A nanobody against a Pseudomonas phage tail protein

The target is a phage tail protein from Pseudomonas, or possibly one domain of it.

Target sequence: MANQARGQRDYLLSVAAIRIAPLQDAADLDEATTAEVALLKKWKQYRVAVNRVPDQPDYPLSITWPVEPS

Starting nanobody, numbered sequentially along the chain: QVQLVETGGGLVQAGGSLRLSCAASGNTFKDLIMGWYRQAPGKQRELVAAINPNGYIIYADSVQGRFTISRDNAKNAVYLQMNSLTPEDTAVYFCNAINLGYYDAFGSESYWGQGTQVTVSS

In silico complex, binder last:
Amino acid sequence: MANQARGQRDYLLSVAAIRIAPLQDAADLDEATTAEVALLKKWKQYRVAVNRVPDQPDYPLSITWPVEPS
Amino acid sequence: QVQLVETGGGLVQAGGSLRLSCAASGNTFKDLIMGWYRQAPGKQRELVAAINPNGYIIYADSVQGRFTISRDNAKNAVYLQMNSLTPEDTAVYFCNAINLGYYDAFGSESYWGQGTQVTVSS
Repeated sequence: MANQARGQRDYLLSVAAIRIAPLQDAADLDEATTAEVALLKKWKQYRVAVNRVPDQPDYPLSITWPVEPS
Repeated sequence: QVQLVETGGGLVQAGGSLRLSCAASGNTFKDLIMGWYRQAPGKQRELVAAINPNGYIIYADSVQGRFTISRDNAKNAVYLQMNSLTPEDTAVYFCNAINLGYYDAFGSESYWGQGTQVTVSS
């Protein structure tokens, strides 16, 4: 239960990092479009939520996994 | 610091195959998320494929089933096998490395290669 939850959380943090990388690069170069800035914020909010999964009241017995940005 | 060098780009006919390689130096390779991204002229840089230290793999929908990412930790290398290429795959392909170990879950350090051109003619 807890080991599987940690594995899933680590996987989702990897997904977030992978999606954030090009958006952050564009933002750092002052080349991000308005859409890219908005998407970057959504992915960063997602990353925060995934990181805090262990703080949920019924963790690890019942887990609400955050939904990836669309 | 991680330095990344891509090789294997070039001109290929539609329907053809190409294999990209990325050699990494610097930090401990086995702990990095390794990935390939691409950027066509006038377009945003987009994910193609990535592989994390545990072997989990992500592909963009547009390349699923045609491209294969792999890593060789002994050689500090990541590869992208690209099959069934179409002109829409034409882009500069960038190797990327991400080290989550430098930051908590709110941050990460990423490193980019210089890119290698892939051109698919019809």

All structures and binding changes here are computed rather than measured, and reflect how a prediction model judges each variant's interface.

The first step makes two replacements in the binder's CDR3, N96D and I98P. What they do is sharply reduce predicted binding. In the starting nanobody, Ile98 rests against target Ala17 and Ile18, while Asn96 grazes target Ala21. The variant has no reliable placement on the target, so its contacts are unknown. Proline may distort the base of the loop, and aspartate may put a charge beside a nonpolar surface. The starting nanobody remains the working design.

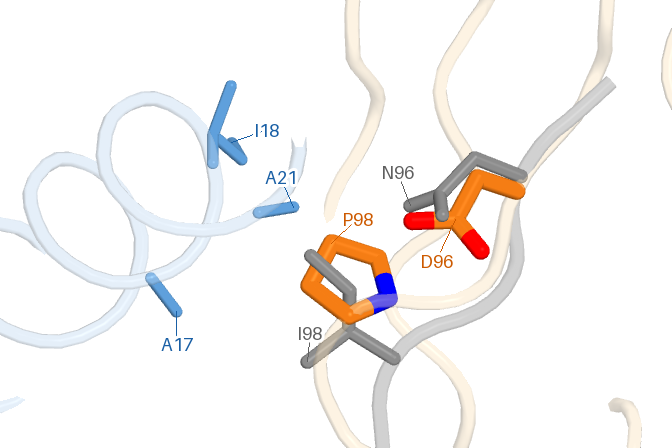
Binder N96D and I98P are overlaid on the earlier pose near target Ala17, Ile18 and Ala21, with old side chains gray, new ones orange and target residues blue. Here and below, any dashes link polar atoms that lie close in one sampled model; the text goes by what most predictions agree on, which may be fewer bonds.

For N52Y with G107D, predicted binding is greatly weakened relative to the working design. Binder Asn52 in CDR2 originally hydrogen-bonds to target Ser14, and Gly107 in CDR3 brushes target Arg47. Aspartate might seem a natural partner for that arginine, but no dependable complex emerges. The tyrosine could be too large for the asparagine's place, or the loop could need a small residue at 107.

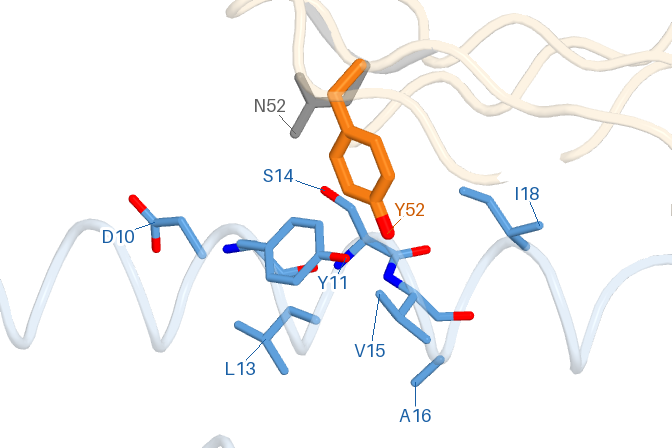
Binder N52Y is overlaid on the earlier pose beside target Tyr11, Ser14, Val15 and Ile18.

Against the working design, the variant with G107S and S108D roughly ties on predicted affinity. Binder Ser108 only skims target Ala17 and Arg47, whereas Asp108 forms a salt bridge with Arg47. Ser107 has no lasting contact with the target. The bridge may barely repay the cost of taking two charges out of water, or losing the glycine may offset it. Neither replacement is carried forward from this step.

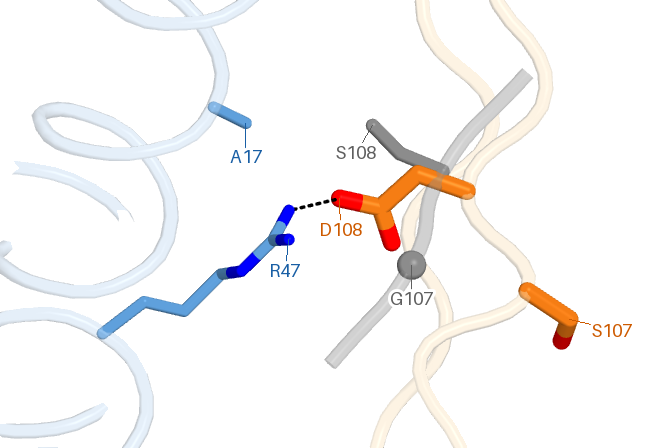
Binder G107S and S108D are shown with target Ala17 and Arg47.

The next step pairs I98V with A105F, and the effect is a steep fall in predicted binding. Valine shortens the binder side chain that lies on target Ala17 and Ile18, while phenylalanine adds a ring where Ala105 just reaches target Arg47. The variant cannot be placed with confidence. Looser packing at 98 and crowding at 105 are both plausible causes.

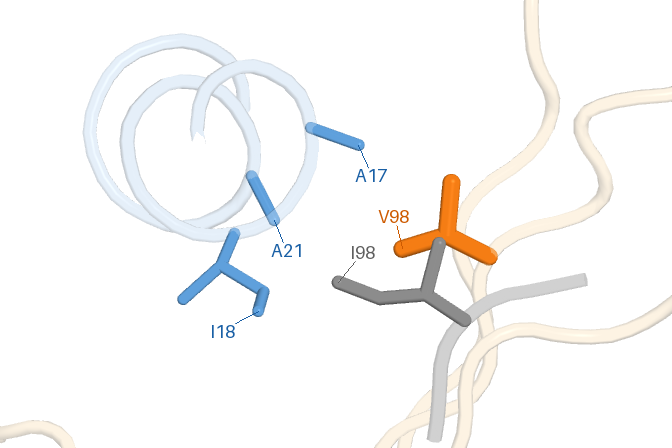
Binder I98V is shown with target Ala17, Ile18 and Ala21.

With I33L and S108T, modelled binding is far weaker than that of the working design. Binder Ile33 in CDR1 sits against target Ser14 and Ile18, while Ser108 is marginal to the interface. Both replacements are conservative, yet they leave no trustworthy bound structure. Leucine branches farther from the backbone than isoleucine, so shape may matter at 33, although threonine could also disturb CDR3.

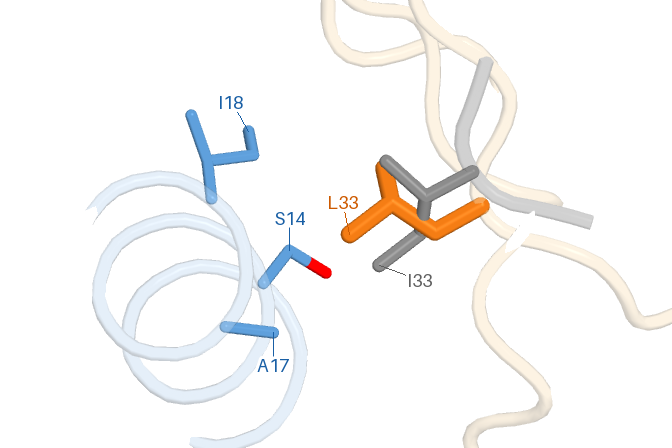
Binder I33L is shown with target Ser14, Ala17 and Ile18.

The variant carrying I98H and S108N loses heavily to the working design on predicted affinity. Its position on the target is uncertain, so only the old contacts offer a clue. A polar histidine ring probably suits target Ala17 and Ile18 less well than binder Ile98 does. Ser108 has little contact to lose, but its replacement cannot be ruled out as a cause.

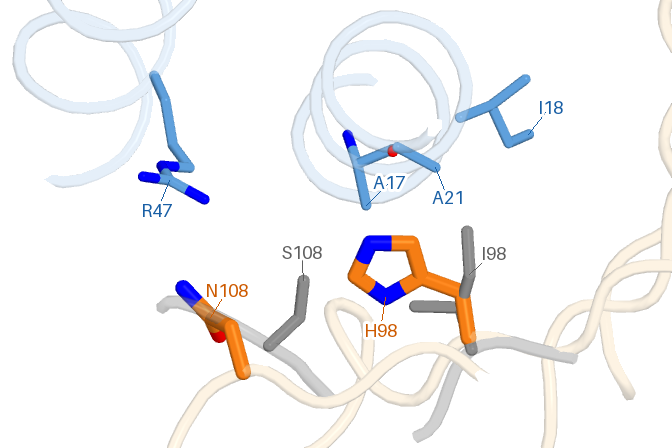
Binder I98H and S108N are overlaid on the earlier pose near target Ala17, Ile18, Ala21 and Arg47.

What G107L and S110G do together is cut predicted binding severely. Binder Gly107 and Ser110 make only glancing contact, with target Arg47 and Ala21 respectively, and the variant has no reliable pose. Such light contacts do not explain the loss. Removing one glycine and adding another may change the shapes that CDR3 prefers.

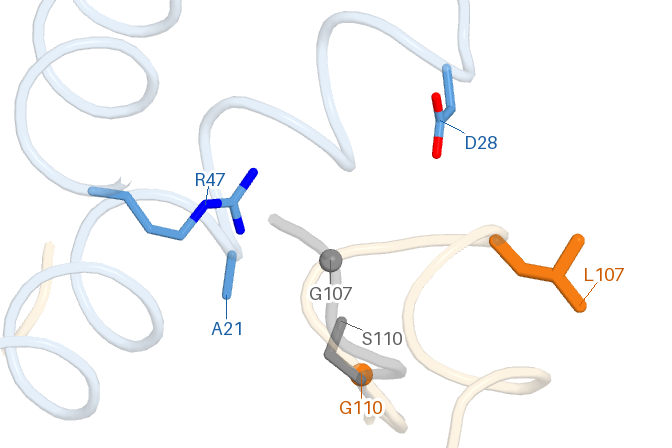
Binder G107L and S110G are overlaid on the earlier pose near target Ala21, Asp28 and Arg47.

For I98Y with G107Y, the prediction is much weaker binding than in the working design. Large rings replace both the binder isoleucine against target Ala17 and Ile18 and the glycine near target Arg47, and the new contacts cannot be assigned. Either ring could crowd the interface or reshape the loop.

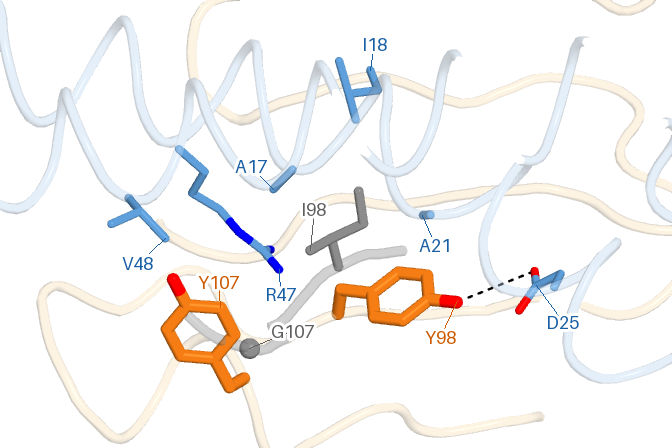
Binder I98Y and G107Y are shown with target Ala17, Ile18, Ala21, Asp25, Arg47 and Val48.

Against the working design, the N52F and I98V variant falls far behind on computed affinity. A phenylalanine side chain cannot keep binder Asn52's hydrogen bond to target Ser14, and valine offers less surface to target Ala17 and Ile18. Again the bound arrangement is unresolved. Both variants containing I98V fare badly, which casts suspicion on it, though each has a second replacement.

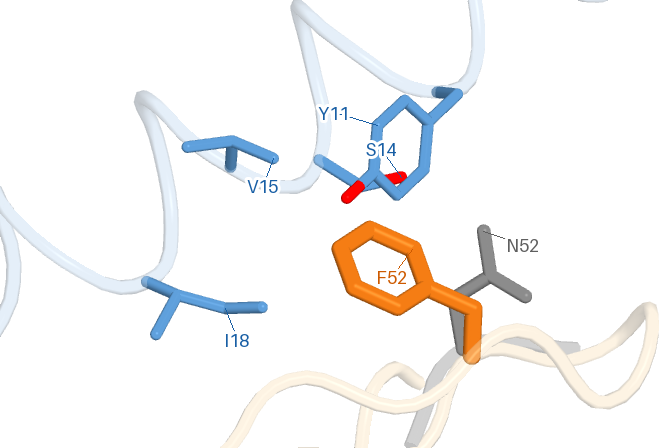
Binder N52F is overlaid on the earlier pose beside target Tyr11, Ser14, Val15 and Ile18.

The next step combines Y56E in CDR2 with F106S in CDR3, and the pair boosts predicted binding. Binder Glu56 lies against target Tyr11, as Tyr56 does before it. Phe106 has no persistent target contact, while Ser106 lightly touches target Arg47. These small differences do not account for the gain, though shedding an unpartnered hydrophobic ring might help the loop settle. The variant becomes the working design.

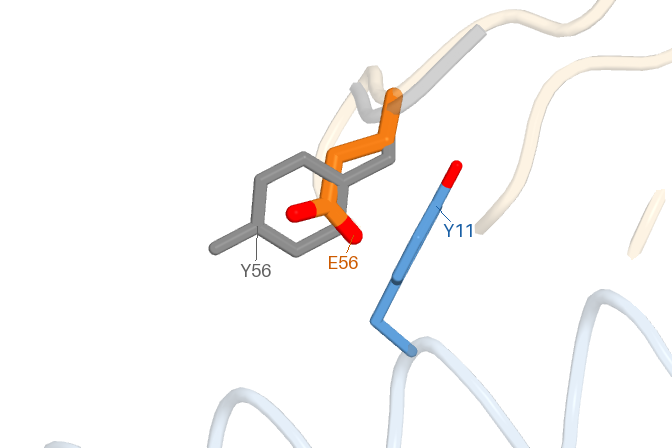
Binder Y56E is shown with target Tyr11.

With Y103E and S110F, both in CDR3, predicted binding improves relative to the working design. Where binder Ser110 merely grazes target Ala21, Phe110 spreads across Ile20, Ala21 and Gln24. Tyr103 has no regular partner, while Glu103 just reaches target Arg9 and Leu13. The ring's coverage of a largely nonpolar patch is the likelier benefit, but attraction between glutamate and arginine could contribute. Both replacements are kept.

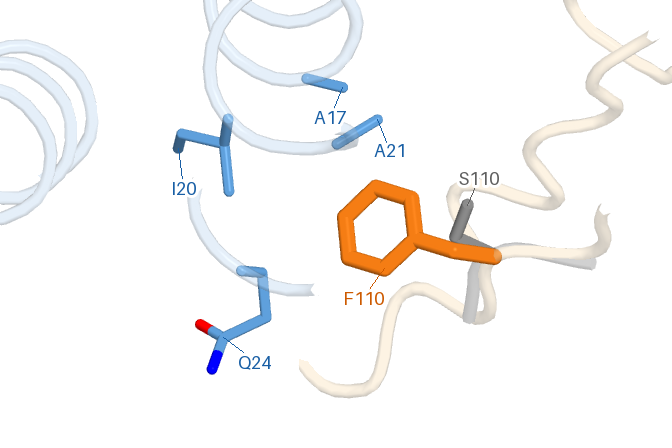
Binder S110F is shown with target Ala17, Ile20, Ala21 and Gln24.

The A105S and F110L variant loses to the working design by a wide margin on predicted affinity. Binder Leu110 keeps target Ala21 but gives up Ile20 and Gln24, and binder Trp112 loses its contact with target Pro22. Position 105 goes from a faint touch on target Arg47 to a backbone hydrogen bond with it. That bond apparently cannot make up for the lost packing.

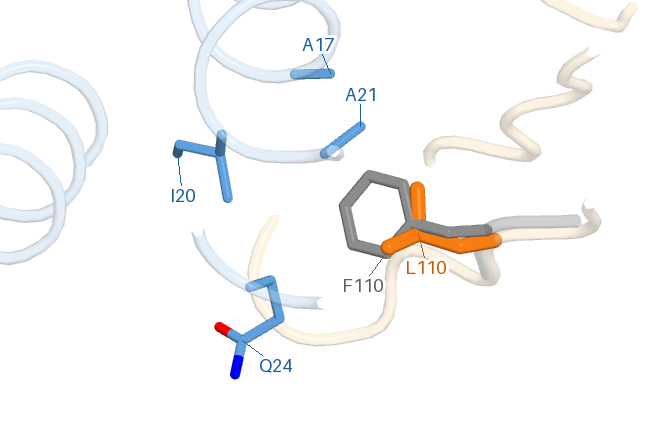
Binder F110L is shown with target Ala17, Ile20, Ala21 and Gln24.

What I33E and E103R do is greatly lower expected binding. The first puts a charge where binder Ile33 meets target Ser14 and Ile18, and the second turns a negative side chain positive near target Arg9. No credible complex is available to inspect, but either burial of a carboxylate or repulsion between arginines could be responsible.

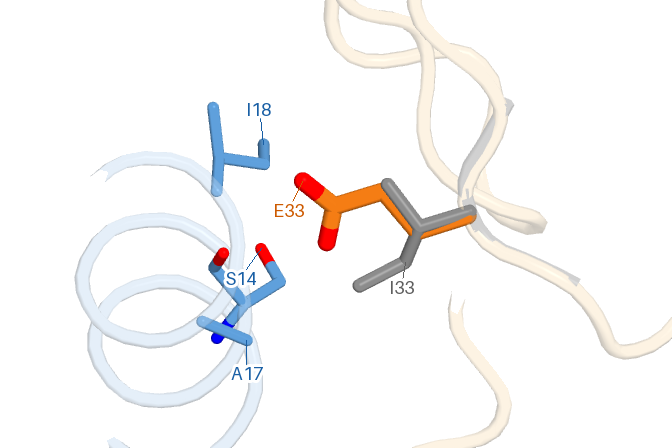
Binder I33E is overlaid on the earlier pose beside target Ser14, Ala17 and Ile18.

For E103W with F110M, modelled binding is weakened relative to the working design. Binder position 103 leaves the vicinity of target Arg9 and Leu13 to rest on Asn51. Met110 keeps target Ala21 and Gln24 but exchanges Ile20 for Asp25. Elsewhere, binder Trp112 gains a hydrogen bond to target Asp25, and binder Ile98 parts from target Ile18. As with the Leu110 variant, new polar contacts seem not to repay lost hydrophobic ones, and the working design stands.

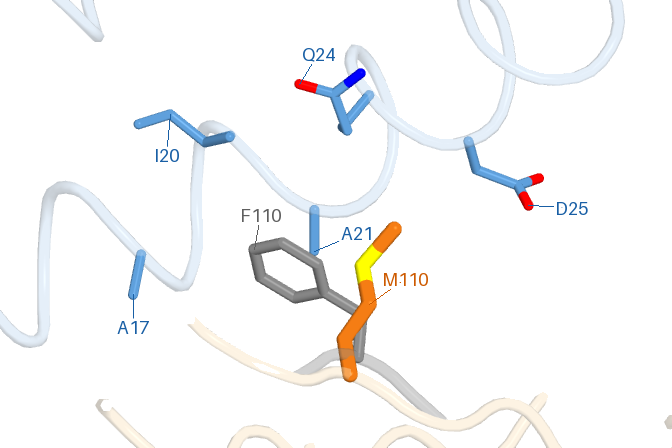
Binder F110M is shown with target Ala17, Ile20, Ala21, Gln24 and Asp25.

Against the working design, the G101S and S108D variant wins on predicted affinity. Neither binder position has a lasting target contact beforehand. Now both engage target Arg47, Ser101 through a backbone hydrogen bond and Asp108 through a salt bridge. More of CDR3 joins in: Leu100 settles on target Leu13, and Tyr102 lies against target Asp10 and makes a backbone hydrogen bond to Arg9. Since S108D only ties when paired earlier with G107S, the gain may depend on Ser101 or on the replacements adopted in between. Both are carried forward.

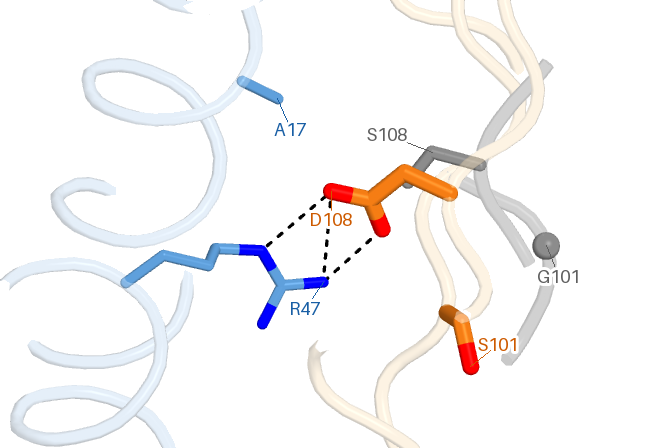
Binder G101S and S108D are shown with target Ala17 and Arg47.

The next step introduces A105R and S106K, which leave predicted binding about as it was. Binder Ala105 by now nestles against target Arg47, Val48 and Asn51, whereas Arg105 sits near the like charge of target Arg52. Lys106, replacing a serine with no stable contact, makes a backbone hydrogen bond to target Arg47, as does binder Glu103. Binder Asp104 takes over the contacts with Val48 and Asn51. Meanwhile binder Leu100 leaves target Leu13, and Tyr102 loses its bond to target Arg9. The gains and losses appear to cancel, and the pair is not adopted.

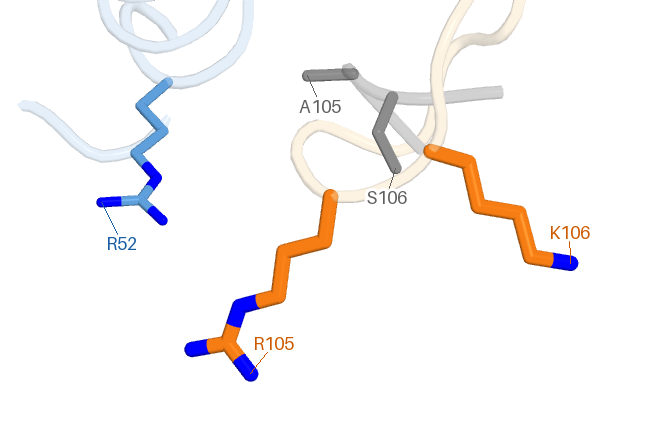
Binder A105R and S106K are shown with target Arg52, with the old binder overlaid on the new pose.

With A50Y and A105V, predicted binding is far weaker than in the working design. Binder Tyr50 in CDR2 still meets target Ile18, as the alanine does, but nearby Asn52 loses its hydrogen bond to target Ser14 and Ile58 comes away from target Val15. Val105 keeps target Arg47 and Val48 but not Asn51. The losses around CDR2 suggest that the tyrosine wedges the surfaces apart, though valine may share the blame. Neither is kept.

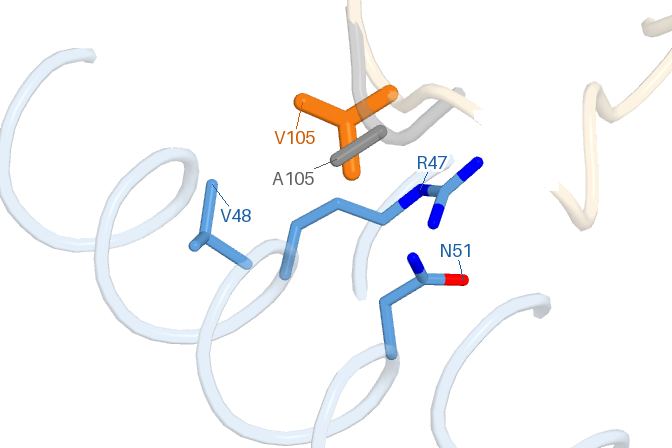
Binder A105V is shown with target Arg47, Val48 and Asn51.

The best design overall carries Y56E, G101S, Y103E, F106S, S108D and S110F. It is predicted to bind far better than the starting nanobody, and its interface is modelled with confidence.

Final sequence: QVQLVETGGGLVQAGGSLRLSCAASGNTFKDLIMGWYRQAPGKQRELVAAINPNGEIIYADSVQGRFTISRDNAKNAVYLQMNSLTPEDTAVYFCNAINLSYEDASGDEFYWGQGTQVTVSS

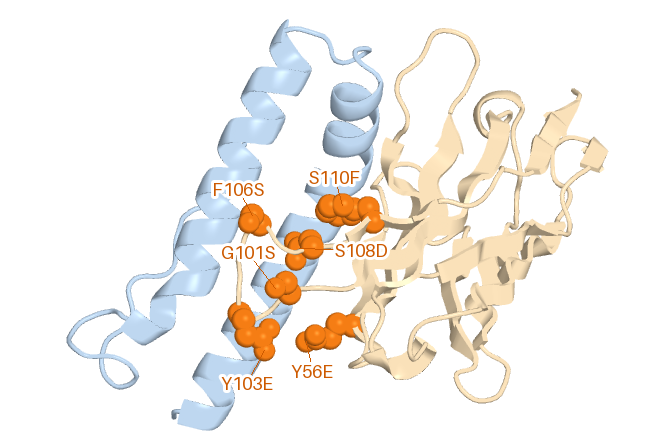
The whole final complex is shown with the target pale blue, the binder pale orange and the side chains that differ from the start as orange spheres.

The predictions favor a binder that fits closely around the helical surface at target Ile18. Binder Ile33, Leu47, Ala50 and Ile98 surround that residue with aliphatic side chains, and Tyr37 hydrogen-bonds to its backbone. To one side, binder Asn52 supplies a small polar partner for target Ser14, Ile58 covers Val15, and Glu56 meets Tyr11. To the other, binder Arg45 pairs with target Asp25, Trp112 covers Ala21, Pro22 and Asp25, and Gln44 meets Glu36. The framework positions are never varied, so their roles rest on the modelled contacts alone.

Around this core, the predictions favor a CDR3 that widens the interface. That means an aromatic ring at binder 110 over target Ile20 and Ala21, and Leu100 and Tyr102 against target Leu13 and its neighbors. It also means serine at 101, a small alanine at 105 and an acidic side chain at 108, gathered around target Arg47.

The predictions disfavor variants that replace binder Ile33 or Ile98, even conservatively, put rings at 50 or 52, put anything larger than serine at 107, or trade Phe110 for leucine or methionine. Because every replacement comes with a partner, these preferences are inferred from pairs. Taken together, they favor adding hydrogen bonds and salt bridges only where the hydrophobic packing stays intact.